# A nanobody against a Pseudoalteromonas STAS domain protein

The nanobody covers parts of two helices, and the loop following each, on a STAS domain-containing protein from Pseudoalteromonas. This surface mixes hydrophobic side chains with charged and polar groups.

Target sequence: MKFKAHGLWRVHIENTTIYVALKGGFNREGVIDFQSDIIKRVMSEPTPCDSAVLNLSEFEMGTPDSLEATKEYFEGVKQRGYKWVDYIGVNPIAQYNLKQLWQGAKTEICFYPDEQAYIDAKPEHIKPLTELSQIRFEHPH

Starting nanobody: QLQLVESGGGLVQAGGSMRLSCAASRNIAYFIVGWHRQAPGKQRELVAKIMESVTFYADSVKGRFTISRDNTKNTVYLQMNSLKVEDTAVYYCAAYDYKERKTYWGQGTQVTVSS

The target's first helix presents Ile39, Lys40, Val42 and Met43, and leads into a loop bearing Pro48, Cys49 and Asp50. The second presents Glu75, Gly76, Gln79 and Arg80, with Gly81 just beyond. Numbering is sequential along each chain and follows no antibody scheme.

All structures and outcomes here are computed predictions, untested by experiment. Each mutant is made from, and compared with, the best design so far, called the incumbent.

## 1. Tyrosine 30 to threonine

In the binder's CDR1, Tyr30 lies against the target's Glu75, Gly76 and Gln79. The threonine mutant ranks lower and is set aside. It cannot be placed reliably on the target, so its contacts are unknown. A broad ring probably covers the helix at Gly76 better than a short side chain can.

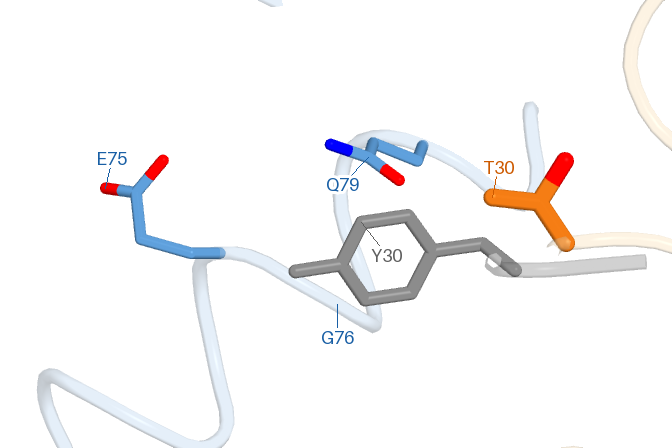
Tyrosine 30 to threonine, with the old side chain in gray, the new one in orange, and the target's Glu75, Gly76 and Gln79 in blue. Each close-up shows one of several predicted models, with close polar atoms joined by dashes; the text counts only contacts that most of the models share.

## 2. Phenylalanine 56 to isoleucine

Phe56, in CDR2, only grazes the target's Met43. With isoleucine, predicted affinity rises, and this mutant becomes the incumbent. Ile56 rests against both Met43 and Lys40, suggesting that its branched shape fits this helix better than a flat ring.

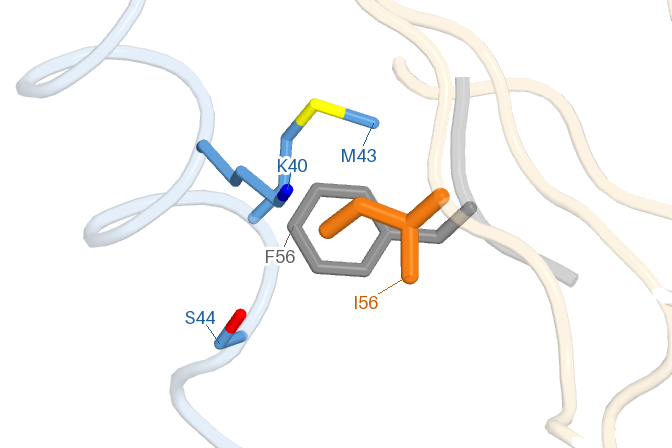
Phenylalanine 56 to isoleucine, beside the target's Lys40, Met43 and Ser44.

## 3. Arginine 101 to tyrosine

Arg101, in CDR3, donates a hydrogen bond to the target backbone at Pro48 and touches Asp50. Tyrosine is predicted to be damaging, so arginine stays. The ring meets the target's Asp50 and Lys83, which apparently does not make up for the lost hydrogen bond and positive charge.

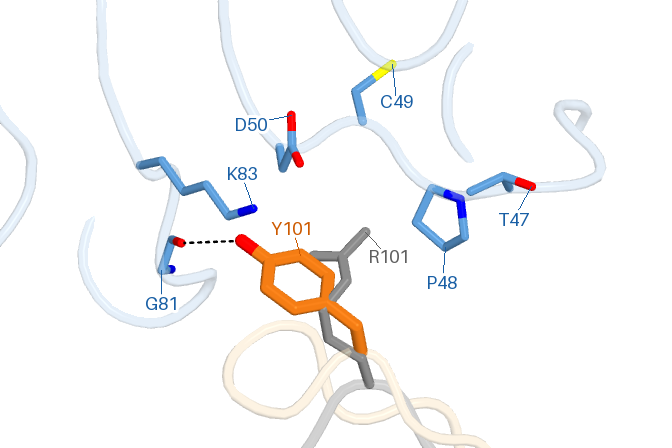
Arginine 101 to tyrosine, with the target's Pro48, Cys49, Asp50 and Lys83.

## 4. Methionine 51 to valine

Met51 of CDR2 sits among the target's Ile39, Met43 and Arg80, spanning both helices. The mutant ranks below the incumbent. Its modelled position is uncertain, but valine may simply be too short to bridge the same gap.

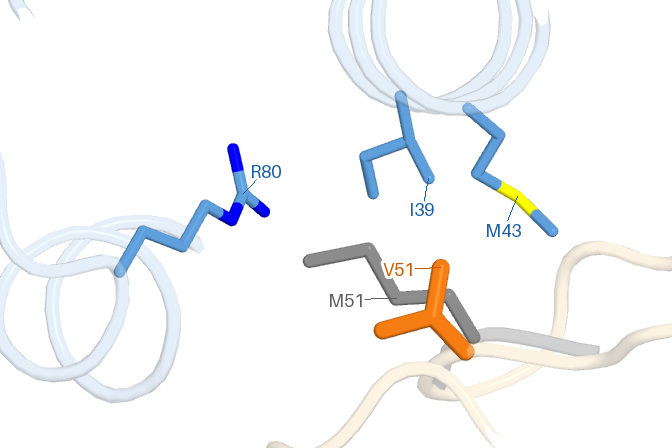
Methionine 51 to valine, among the target's Ile39, Met43 and Arg80.

## 5. Tyrosine 30 to asparagine and isoleucine 56 to tryptophan

The binder's Tyr30 contacts the target's Gly76 and Gln79, while Ile56 contacts Lys40 and Met43. Predicted affinity falls sharply, and neither mutation is kept. No dependable arrangement of the complex emerges. Lost coverage at position 30 and crowding at position 56 are both plausible, but their effects cannot be separated.

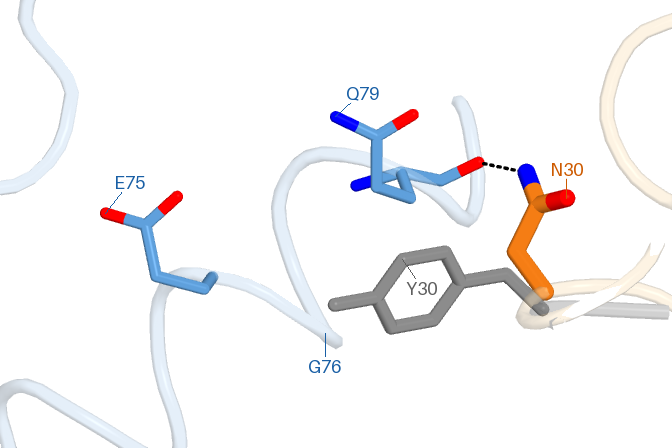
Tyrosine 30 to asparagine, near the target's Glu75, Gly76 and Gln79.

## 6. Valine 54 to alanine and arginine 101 to lysine

Val54, in CDR2, touches the target's Ser36, Ile39, Lys40 and Met43, and Arg101 engages the Pro48 backbone and Asp50. This double mutant ranks lower and is dropped. Ala54 reaches only Ile39 and Lys40, and Lys101 finds no lasting partner. Either loss could be responsible, though positive charge alone seems insufficient to hold the loop.

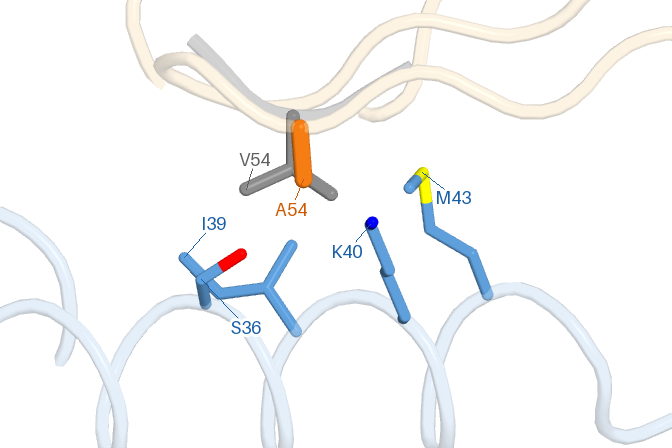
Valine 54 to alanine, facing the target's Ser36, Ile39, Lys40 and Met43.

## 7. Arginine 101 to glycine

Glycine removes the binder side chain that reaches the target's Pro48 backbone and Asp50. Predicted affinity falls, and the incumbent stands. Gly101 makes no persistent contact, so the cost probably comes from the missing interactions, perhaps compounded by a looser CDR3.

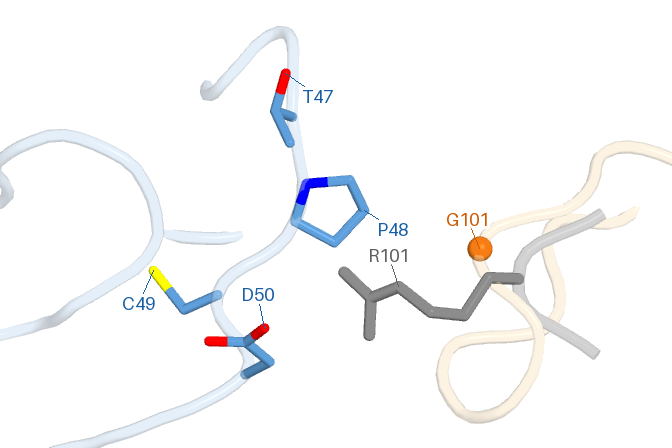
Arginine 101 to glycine, beside the target loop from Thr47 to Asp50.

## 8. Lysine 49 to methionine

Lys49 of CDR2 lies along the target's Met43 and donates a hydrogen bond to its backbone. The mutation is predicted to be severely damaging and is discarded. The mutant has no trustworthy placement to inspect. Since methionine offers similar bulk without the charged amino group, that group and its hydrogen bond are likely what matter.

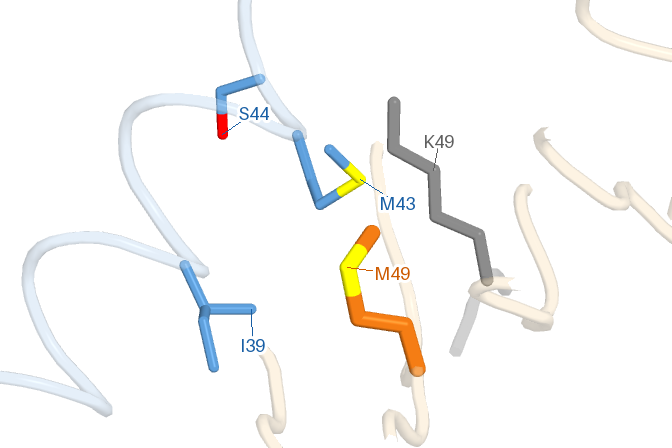
Lysine 49 to methionine, with the target's Ile39, Met43 and Ser44.

## 9. Tyrosine 96 to phenylalanine

In CDR3, Tyr96 leans on the target's Pro48. The phenylalanine mutant ranks higher and takes over as incumbent. Phe96 touches the same proline, so the contacts do not explain the gain. Possibly the hydroxyl is costly to bury without a partner.

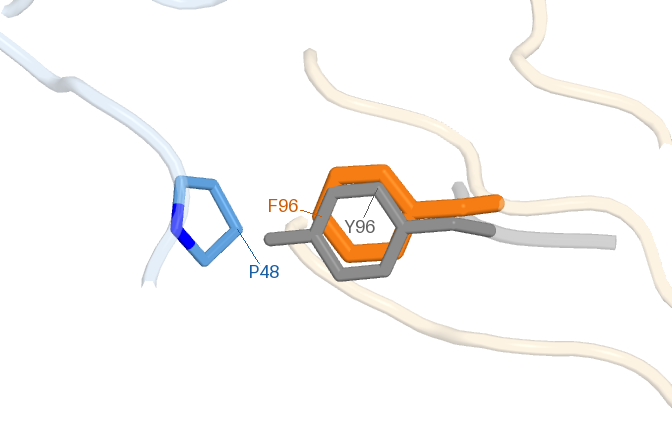
Tyrosine 96 to phenylalanine, next to the target's Pro48.

## 10. Lysine 99 to histidine

Lys99, also in CDR3, forms a hydrogen bond with the target's Gln79. Histidine ranks lower and is not retained. It merely brushes the target's Lys78, Gln79 and Gly81. Elsewhere, the binder's Ile32 shifts from Met43 to Pro48, its Glu52 loses Ile39, and its Tyr98 no longer presses against Val42. The mutation may therefore unsettle the wider interface as well as giving up a bond.

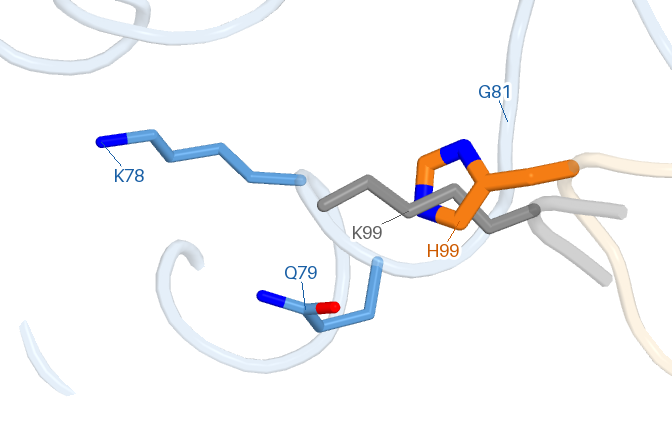
Lysine 99 to histidine, near the target's Lys78, Gln79 and Gly81.

## 11. Tyrosine 30 to aspartate and glutamate 52 to phenylalanine

Tyr30 covers the target's Glu75, Gly76 and Gln79, while Glu52 of CDR2 touches Ile39 and forms a salt bridge with Arg80. The pair ranks far lower, leaving the incumbent in place. Asp30 has no stable contact, and Phe52 keeps Ile39 but cannot form the bridge. Packing also disappears between the binder's Met51 and Arg80, and between its Tyr98 and Val42. The missing tyrosine ring, the broken bridge and an acid near Glu75 could all contribute.

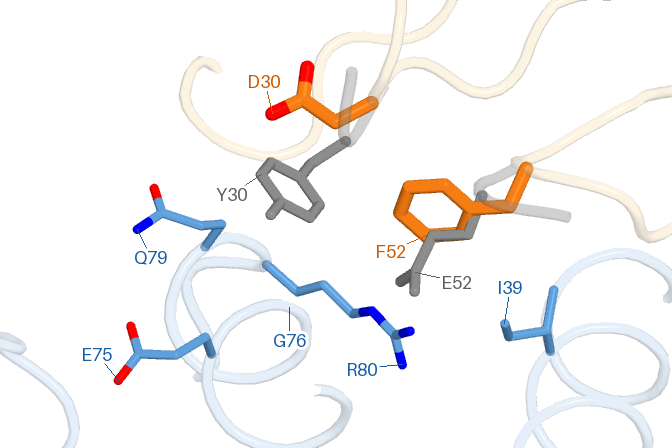
Tyrosine 30 to aspartate and glutamate 52 to phenylalanine, with the target's Ile39, Glu75, Gly76, Gln79 and Arg80.

## 12. Arginine 101 to histidine

In the present incumbent, Arg101 touches the target's Asp50 and hydrogen-bonds to the backbone of Pro48, Cys49, Arg80 and Gly81. Predicted affinity falls with histidine, and arginine remains. His101 only rests on Pro48. It seems to lack the reach and spread of donors that let arginine engage both loops.

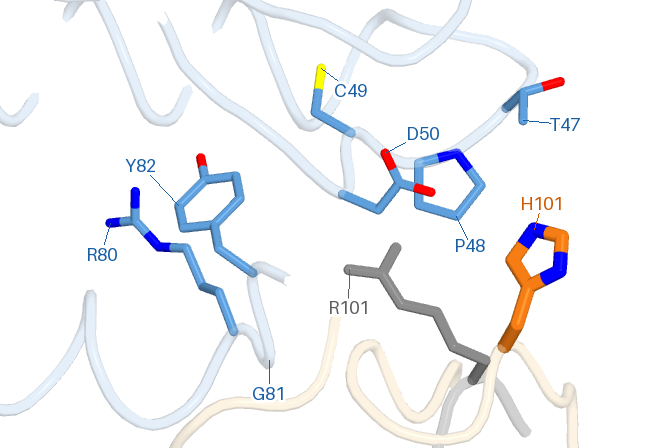
Arginine 101 to histidine, with the target's Pro48, Cys49, Asp50, Arg80 and Gly81.

## 13. Lysine 99 to leucine

Leucine replaces the binder lysine that hydrogen-bonds to the target's Gln79. The mutation is predicted to be advantageous and is carried forward. Leu99 lies against Gln79 without that bond. Close nonpolar contact, which histidine does not achieve, may be worth more here than a hydrogen bond that competes with water.

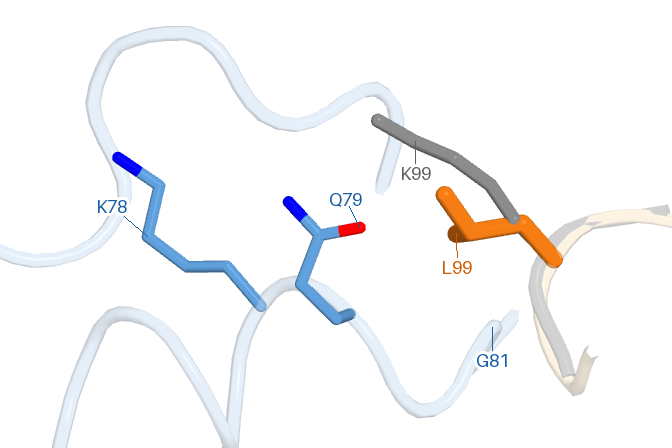
Lysine 99 to leucine, beside the target's Lys78, Gln79 and Gly81.

## 14. Isoleucine 32 to leucine and tyrosine 98 to phenylalanine

Ile32 of CDR1 touches the target's Met43. Tyr98 of CDR3 sits among Val42, Pro48 and Arg80, with a hydrogen bond to the Val42 backbone. Together the mutations raise predicted affinity, giving a new incumbent. Leu32 still meets Met43, Phe98 keeps its neighbors without the hydrogen bond, and the binder's Met51 now reaches Val42. The hydrophobic center may fit more closely, but neither mutation can be credited alone.

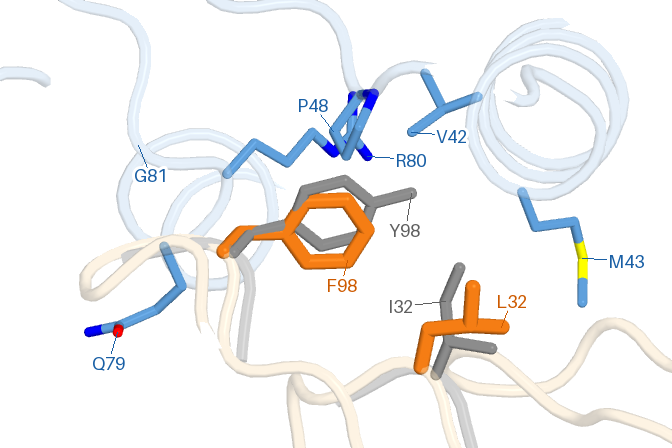
Isoleucine 32 to leucine and tyrosine 98 to phenylalanine, with the target's Val42, Met43, Pro48 and Arg80.

## 15. Valine 54 to isoleucine

The binder's Val54 contacts Ser36, Ile39, Lys40 and Met43 on the target's first helix. Isoleucine is predicted to be tolerated, ranking about the same, and the incumbent keeps valine. Ile54 touches the same residues, so its extra carbon appears to add little.

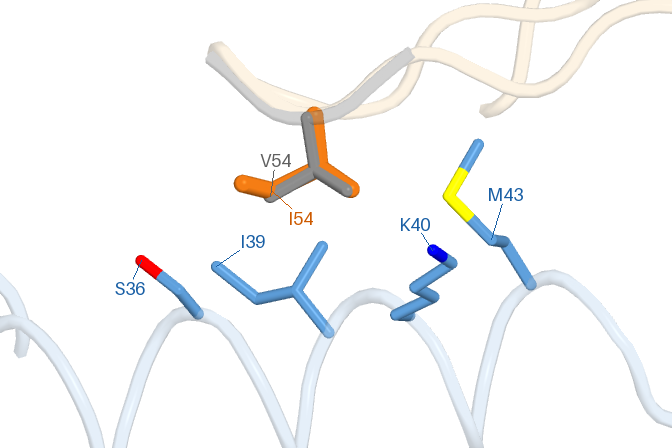
Valine 54 to isoleucine, facing the target's Ser36, Ile39, Lys40 and Met43.

## The final design and what the target favors

The best design is mutant 14, which ranks far higher than the start and has a confidently predicted interface. It differs from the start by Leu32, Ile56, Phe96, Phe98 and Leu99.

Final nanobody: QLQLVESGGGLVQAGGSMRLSCAASRNIAYFLVGWHRQAPGKQRELVAKIMESVTIYADSVKGRFTISRDNTKNTVYLQMNSLKVEDTAVYYCAAFDFLERKTYWGQGTQVTVSS

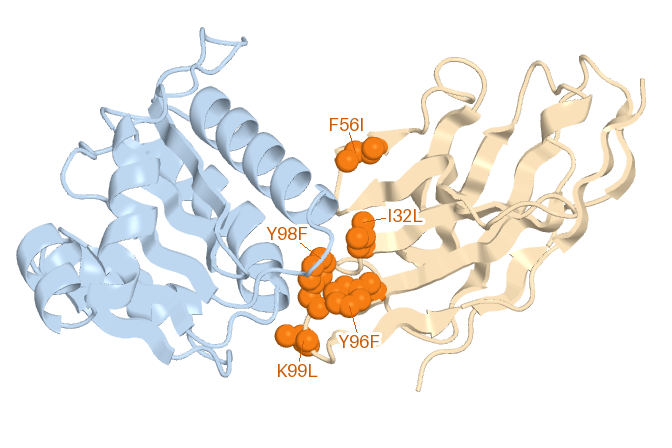
The whole final complex, with the target in pale blue, the binder in pale orange, and side chains that differ from the start as orange spheres.

The predictions favor a closely fitted hydrophobic center over the target's Ile39, Val42, Met43 and Pro48. On the binder, this means a long methionine at 51, valine or isoleucine at 54, isoleucine at 56 and phenylalanine at 96, with Leu32 and Phe98 supported as a pair. Along the target's second helix, they favor the binder's Tyr30 over Gly76 and its Leu99 against Gln79.

Around this center, the favored polar groups are the binder's Lys49 and Arg101, both bonded to target backbone. Its Glu52 pairs with the target's Arg80, although that contribution is never tested alone. The predictions argue against small polar residues at 30, a shorter side chain at 51, histidine at 99, replacing the arginine at 101 and, most strongly among single mutations, removing the side-chain amino group at 49.